Biochemist: The target is a bacterial DUF5619 domain-containing protein, with this sequence: MVMASNELLGFTGNHVRLTIDNPDLDLELATNMAKEKAEELSDDPMLLAWSNGKTGEYYPTADCGSSNKPPWLVFAESRGADIAININDGEYIFLYLAF

The starting antibody Fv, numbered sequentially along each chain, is: VH: EVKLEESGGGLVQPGGSMKLSCAASGFTLKLVNADWVRQSPEKGLEWVAEIIYSYGPWAIHYAESVKGRFTVSRDDSKSSVYLQMNSLRAEDTGIYYCSGMLFAYWGQGTLVTVSA VL: QVVLTQSPGIMSASPGEKVTITCSASSSVSDFYWFQQKPGTSPKLWIYSLSQSASGVPARFRGSGSGTSYSLTISRMEAEDAATYYCQQGNENTGTFGGGTKLEIK

Predicted starting complex, target first:
């Protein structure tokens, strides 16, 4: 799925790429790992949005109109997200607002 | 420490106008989004408007009950957000809060009373 | 326009009881929050992004739900938890709040 590697093109914040070789990796584990990494960059990061590339699920699910970007990325960027945790080239993406 | 402080409330007659201010202070504030929320005993919490840093049609949005009467603006050089309220009605009475950074910060509120 | 219906409007709980406050949406929502408010103070962000606890929120609070049905759960009631709780959805920036649930200590 090469489209996942380009989903964050133009993201102006801190884009952290992780490679996790764990066959049991799921959304819960990915969320915990992303939070730990974001906490290395900010004391109290606020999770704004995420994408699960395995299932196609994402949060928030609102349709953000006519943007060419995924709705979860548009939502997070417009609210000031400045940390992106990108696991396994877009398999899981988490967007945080740093404080 | 980040703080939000509303000002500009008071008593006004129906049909009148009033401008509220929300001043942010503290460290370098990224006030990339802010909301106006009001509260009254009759209606509880009621979202009024937002202003967000957006690339599209999501920059400024209003509750249907205030569209055409209220205008949000911002002055980044003063770290402030404003709510211009026109054609005020009795049902606009309430405590007006400024909230920022996806509701992480709230001011103390400023009371607006619309009464003949 | 999405309407949020909170239930119950008022409830009491003894210390140590499990408390569940529900919020039903008239249509699916994408973005969901809970707020706590005590008399004479501003609302405080309590739960954001469905299930994330805001800074300083005790671990006994949990937010959950999807689609049109959402809950705020307190695993064990404490006296300091007495407050009014509001749900809110952010669909298309309509910002709708629920009517609130006043939680009292017995």
């Amino acid at each position: 799925m090469v489209m996942a590697s380009n989903e964050l093109l133009g993201f102006t914040g801190n884009h952290v790429r992780l490679t996790i070789d764990n066959p049991d990796l799921d959304l819960e584990l990915a969320t915990n790992m992303a939070k730990e990494k974001a906490e290395e960059l900010s004391d109290d990061p606020m999770l704004l949005a995420w994408s699960n590339g395995k299932t196609g699920e994402y949060y928030p699910t609102a349709d953000c109109g006519s943007s060419n970007k995924p709705p979860w990325l548009v939502f997070a960027e417009s609210r000031g997200a400045d940390i992106a945790i990108n696991i396994n080239d877009g398999e899981y993406i988490f967007l945080y607002l740093a404080f | 420490e980040v703080k939000l402080e509303e000002s500009g409330g008071g008593l006004v007659q129906p049909g009148g106008s009033m401008k509220l201010s929300c001043a942010a202070s503290g460290f370098t504030l990224k006030l990339v989004n802010a909301d106006w929320v009001r509260q009254s005993p009759e209606k509880g919490l009621e979202w009024v408007a937002e202003i967000i840093y957006s690339y599209g049609p999501w920059a400024i949005h209003y509750a249907e009950s205030v569209k055409g009467r209220f205008t949000v603006s911002r002055d980044d050089s003063k770290s402030s957000v404003y709510l211009q309220m026109n054609s005020l009605r009795a049902e606009d009475t309430g405590i007006y809060y400024c909230s920022g950074m996806l509701f992480a910060y709230w001011g103390q509120g400023t009371l607006v009373t619309v009464s003949a | 326009q999405v309407v949020l219906t909170q239930s119950p409007g008022i409830m009491s709980a003894s210390p140590g009881e499990k408390v569940t406050i529900t919020c039903s949406a008239s249509s699916s929502v994408s973005d969901f929050y809970w707020f706590q408010q005590k008399p004479g103070t501003s609302p405080k962000l309590w739960i954001y992004s469905l299930s994330q606890s805001a800074s300083g929120v005790p671990a006994r609070f949990r937010g959950s739900g999807s689609g049109t049905s959402y809950s705020l759960t307190i695993s064990r009631m404490e006296a300091e938890d007495a407050a009014t709780y509001y749900c809110q959805q952010g669909n298309e920036n309509t910002g709708t709040f629920g009517g609130g649930t006043k939680l009292e200590i017995k």

Structural biologist: All structures and binding outcomes here are computational estimates, and none has been measured.

Biochemist: The first round is N to E at VH position 33, in CDR-H1, where the asparagine hydrogen-bonds to the backbone of target R79. What happens?

Structural biologist: It is predicted to be neutral, so the template stays. Glutamate rests against R79 instead, apparently an even trade for the hydrogen bond.

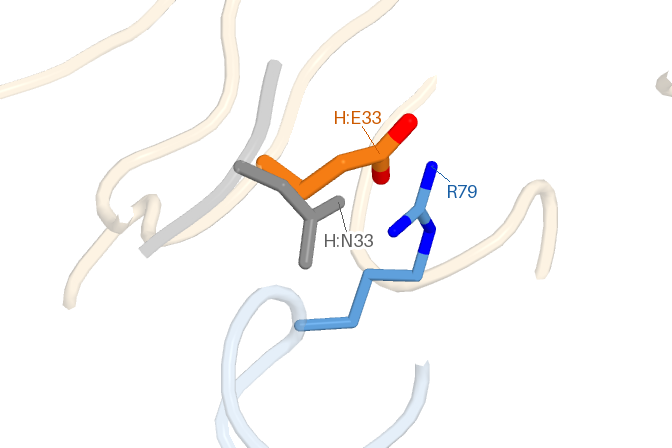
N to E at VH position 33 beside target R79, with the old side chain gray, the new one orange and the target blue. In every panel, a dashed line is a polar contact in that particular model; the description keeps to bonds found in a majority of the models.

Biochemist: Next, in CDR-H2, come I to K at VH position 52 and Y to S at 55. The isoleucine grazes target S78 and R79, and the tyrosine grazes target E77.

Structural biologist: The pair is computed to be favorable and enters the template. VH S55 has no stable contact, and VH K52 sits near the like charge of R79, so neither explains the gain. Elsewhere, VH L102 shifts from target M46 to L48 and R79.

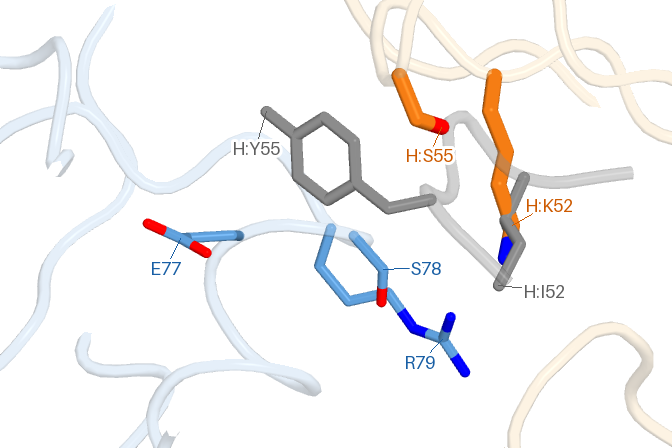
I to K at VH position 52 and Y to S at 55, with target E77, S78 and R79.

Biochemist: What about Y to F at VH position 105, S to A at VL 49 and E to R at VL 92? VH Y105 brushes target F99, VL S49 hydrogen-bonds to the target's L47 backbone, and VL E92 skims target C64 and R79.

Structural biologist: Together they are predicted to be strongly deleterious, and no reliable binding pose emerges. Losing the serine hydroxyl or bringing positive charge toward R79 could be responsible, but the effects can't be separated.

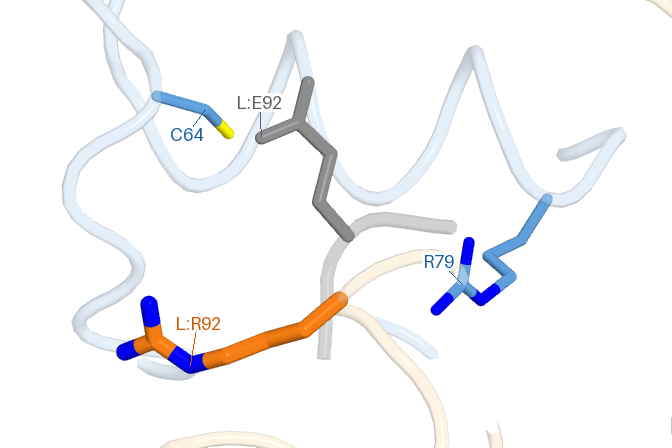
E to R at VL position 92, laid onto the template's pose, with target C64 and R79.

Biochemist: And N to E at VL position 91, in CDR-L3, whose backbone hydrogen-bonds to target R79?

Structural biologist: That is computed to be unfavorable and is dropped. The glutamate makes no lasting contact, suggesting that an acid near R79 also needs the right geometry.

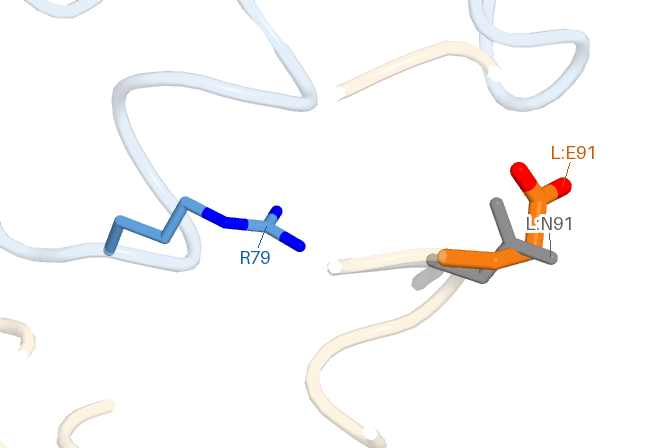
N to E at VL position 91, with target R79.

Biochemist: Now take V to Y at VH position 32 with G to E at VL 90. The valine has no consistent contact in this template, while the glycine backbone hydrogen-bonds to target R79.

Structural biologist: These are predicted to be strongly beneficial, and both are kept. VH Y32 lies against target L97 and hydrogen-bonds to the A98 backbone, while VL E90 forms a salt bridge with R79. VH N33 and Y53 also gain hydrogen bonds to the target backbone at S78 and E77, respectively. Either substitution, or both, could drive the gain.

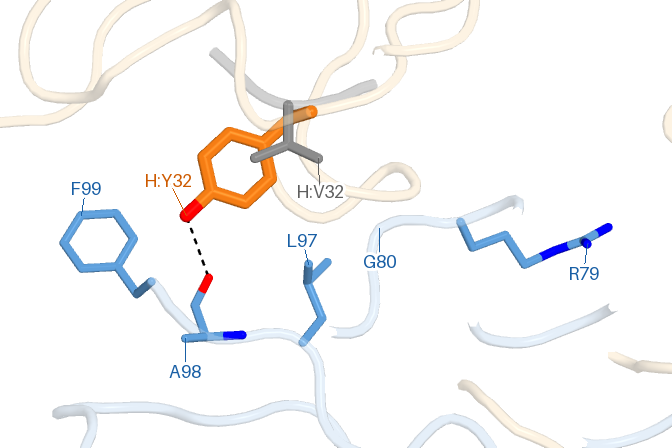
V to Y at VH position 32, with target R79, G80, L97, A98 and F99.

Biochemist: VL Y48, a framework residue, sits against target M46 and L47. How does Y to W fare there?

Structural biologist: It is computed to be highly unfavorable, leaving the pose uncertain, and the template stands. The larger indole may not fit where tyrosine does.

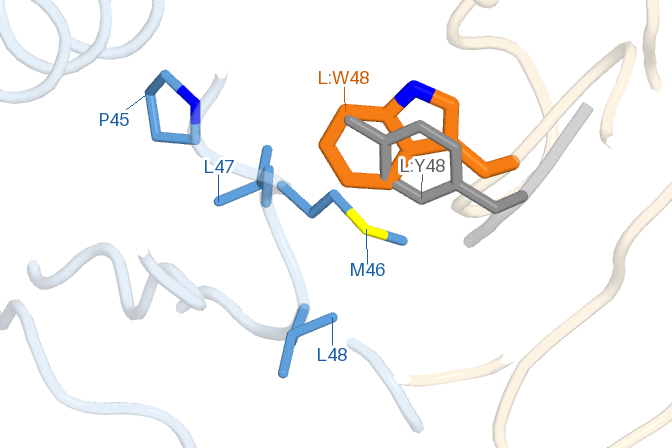
Y to W at VL position 48, laid onto the template's pose, with target P45, M46, L47 and L48.

Biochemist: What of Y to S at VH position 53? The tyrosine hydrogen-bonds to the target's E77 backbone and leans on G80.

Structural biologist: The substitution is predicted to be deleterious and is not kept. Serine holds neither contact, probably because it is too short.

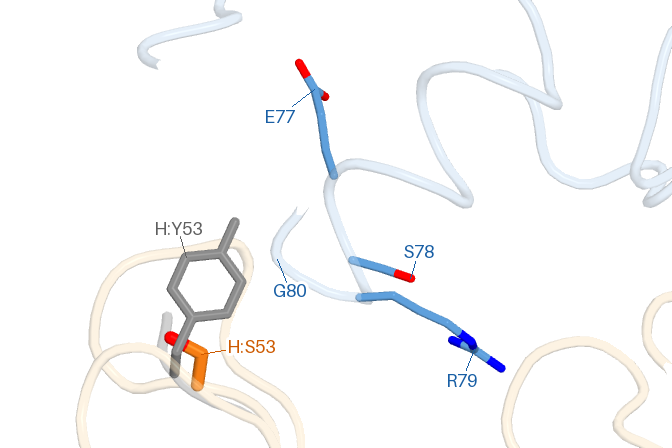
Y to S at VH position 53, with target E77, S78, R79 and G80.

Biochemist: Then there is F to H at VL position 32, in CDR-L1, where phenylalanine only grazes target Y59.

Structural biologist: We keep the template, as this is computed to be very unfavorable, with no dependable pose. So light a contact doesn't explain that; perhaps the hydrophobic ring supports the loop's shape.

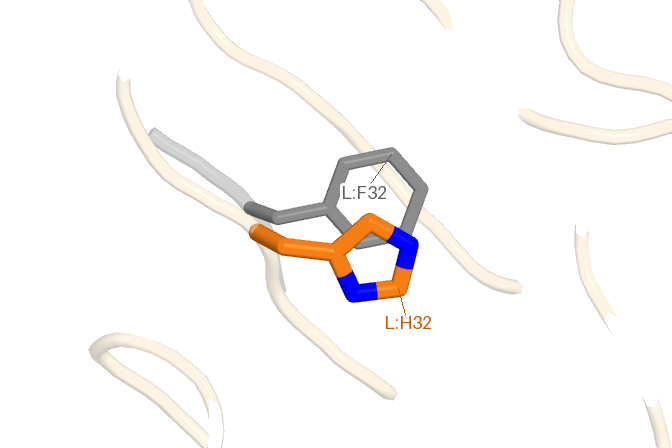
F to H at VL position 32, with no target residue close enough to draw.

Biochemist: How about K to N at VH position 52 with N to Y at VL 93? The lysine is near target R79, which the asparagine just touches.

Structural biologist: The combination is predicted to be strongly deleterious and is discarded. VH N52 only brushes target S78 and R79, VL Y93 finds no stable partner, and VH Y32 loses its hold on target L97 and A98. That loss may outweigh any relief of charge repulsion, though either substitution could cause it.

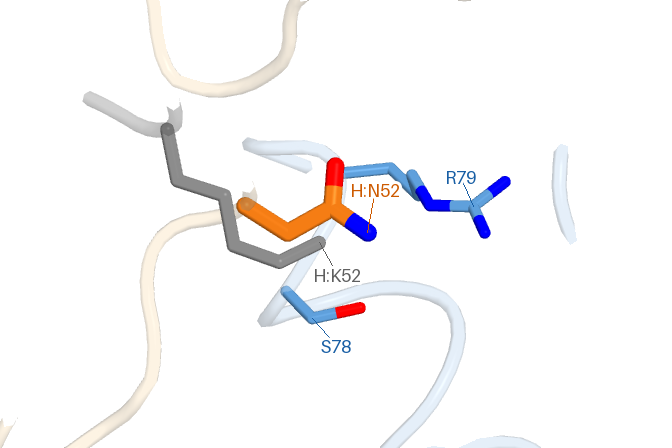
K to N at VH position 52, with target S78 and R79.

Biochemist: In CDR-H3, VH L102 nestles against target L48, R79 and L97. What does L to P do?

Structural biologist: It is computed to be highly unfavorable, with no trustworthy pose, so leucine stays. Proline restricts the backbone and lacks an amide hydrogen, which may distort the loop.

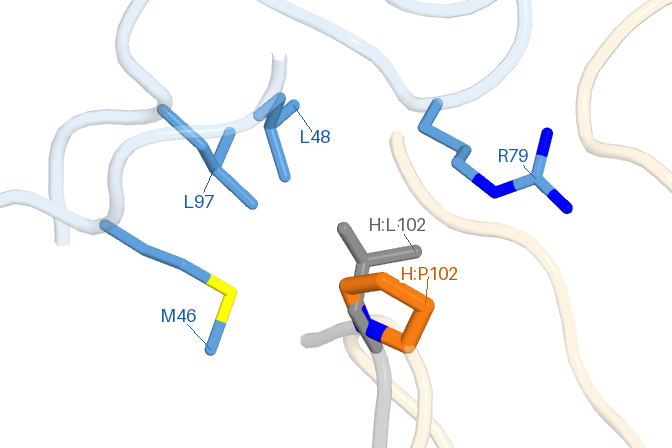
L to P at VH position 102, with target M46, L48, R79 and L97.

Biochemist: And L to Y at that same position, with Y to L at VL 33, which has no regular target contact?

Structural biologist: That pair is predicted to be neutral, leaving the template unchanged. VH Y102 touches target L48 and R79 and trades L97 for M46, while VL L33 stays out of contact. The site seems to have room for a ring.

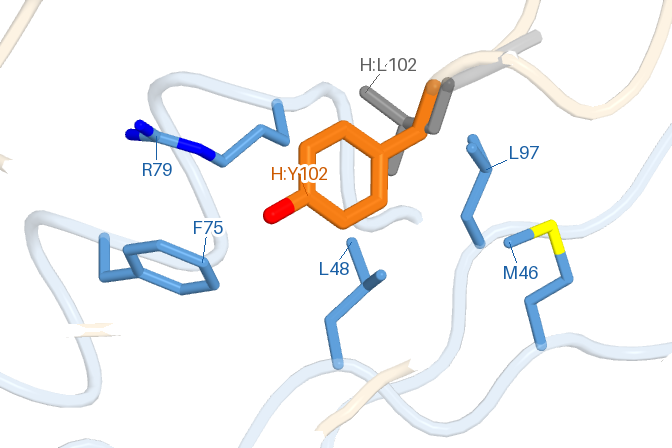
L to Y at VH position 102, with target M46, L48, F75, R79 and L97.

Biochemist: Back at VH position 53, where tyrosine engages target E77 and G80, what about Y to H?

Structural biologist: Histidine is predicted to be beneficial and joins the template. It preserves those contacts and adds a hydrogen bond to the G80 backbone, while VH W58 settles against target E77 and S78. A compact polar ring seems to suit this exposed backbone, offering reach that serine lacks.

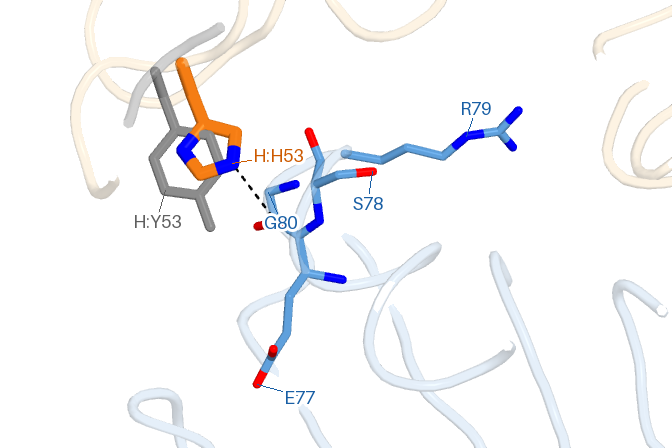
Y to H at VH position 53, with target E77, S78, R79 and G80.

Biochemist: VL D31 hydrogen-bonds to target Y59 and lies against Y59 and F75. What follows from D to Y?

Structural biologist: It is computed to be strongly unfavorable and is set aside. Tyrosine touches target Y59, P60 and F75 but loses the hydrogen bond. VH H53 also loses its bond to target G80, and VH W58 its contacts, so the bulk may shift the whole Fv.

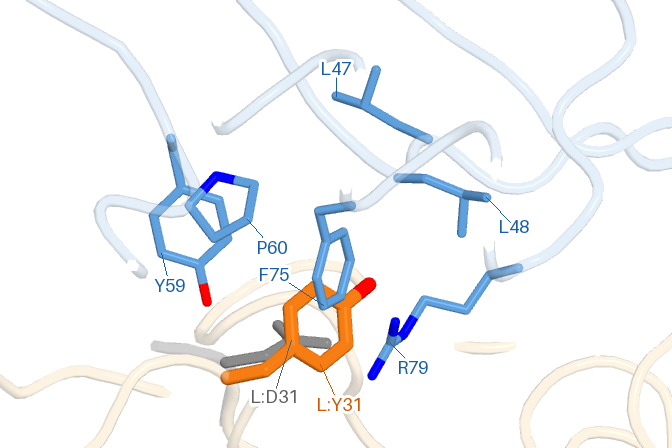
D to Y at VL position 31, with target L47, L48, Y59, P60, F75 and R79.

Biochemist: And D to G at that position?

Structural biologist: Glycine is predicted to be deleterious, though less so, and aspartate stays. It only skims target Y59, P60 and F75, and the backbone bond from VL L50 to Y59 disappears. Both replacements suggest that aspartate's hydrogen bond matters.

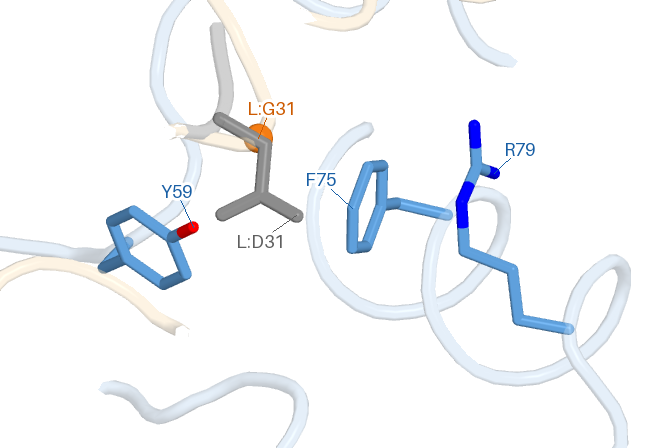
D to G at VL position 31, with target Y59, F75 and R79.

Biochemist: Consider M to V at VH position 101, L to N at VH 102 and N to D at VL 93. The methionine contacts target F99, the leucine target L48, R79 and L97, and the asparagine grazes target S78.

Structural biologist: The set is computed to be favorable and becomes the template. VH V101 retains F99, VH N102 moves to target M46, and VL D93 has no persistent contact. VH F27 and Y32 now also meet F99, and VH A104 meets M46. That repacking may explain the gain, but no single substitution can be credited.

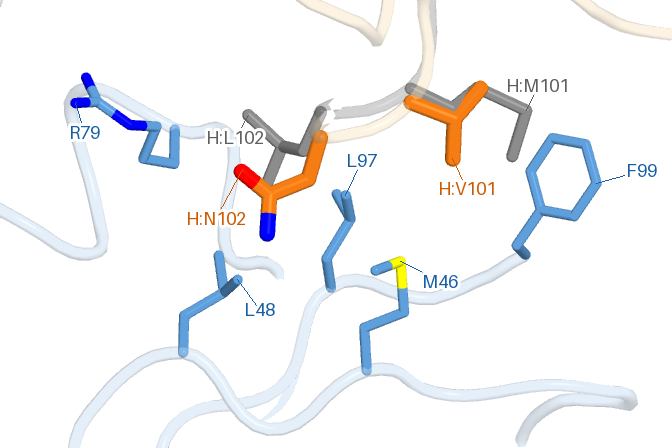
L to N at VH position 102 and M to V at 101, with target M46, L48, R79, L97 and F99.

Biochemist: Which design is best overall?

Structural biologist: That latest template, predicted to bind far better than the start: VH: EVKLEESGGGLVQPGGSMKLSCAASGFTLKLYNADWVRQSPEKGLEWVAEIKHSSGPWAIHYAESVKGRFTVSRDDSKSSVYLQMNSLRAEDTGIYYCSGVNFAYWGQGTLVTVSA VL: QVVLTQSPGIMSASPGEKVTITCSASSSVSDFYWFQQKPGTSPKLWIYSLSQSASGVPARFRGSGSGTSYSLTISRMEAEDAATYYCQQENEDTGTFGGGTKLEIK

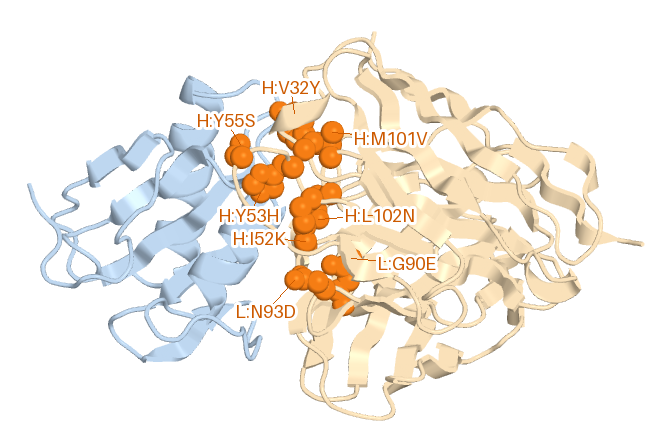
The final complex, with the target pale blue, the binder pale orange and side chains that differ from the start as orange spheres.

Biochemist: So what does this target want from a binder?

Structural biologist: The predictions favor acids at VH 50 and VL 90 to pair with target R79, and hydrogen bonds from VH N33 and H53 to the target backbone between E77 and G80, with VH W58 packed alongside. They favor aromatic and hydrophobic side chains around target L97 and F99, notably VH Y32, supported by VH F27, V101 and Y105. On VL, they favor D31 bonding to target Y59, phenylalanine at 32, and Y48 and S49 against target L47.

VH 102 appears to accept varied side chains, at least alongside other substitutions, but not proline. The predictions also argue against serine at VH 53, tyrosine or glycine at VL 31, histidine at VL 32, tryptophan at VL 48 and glutamate at VL 91.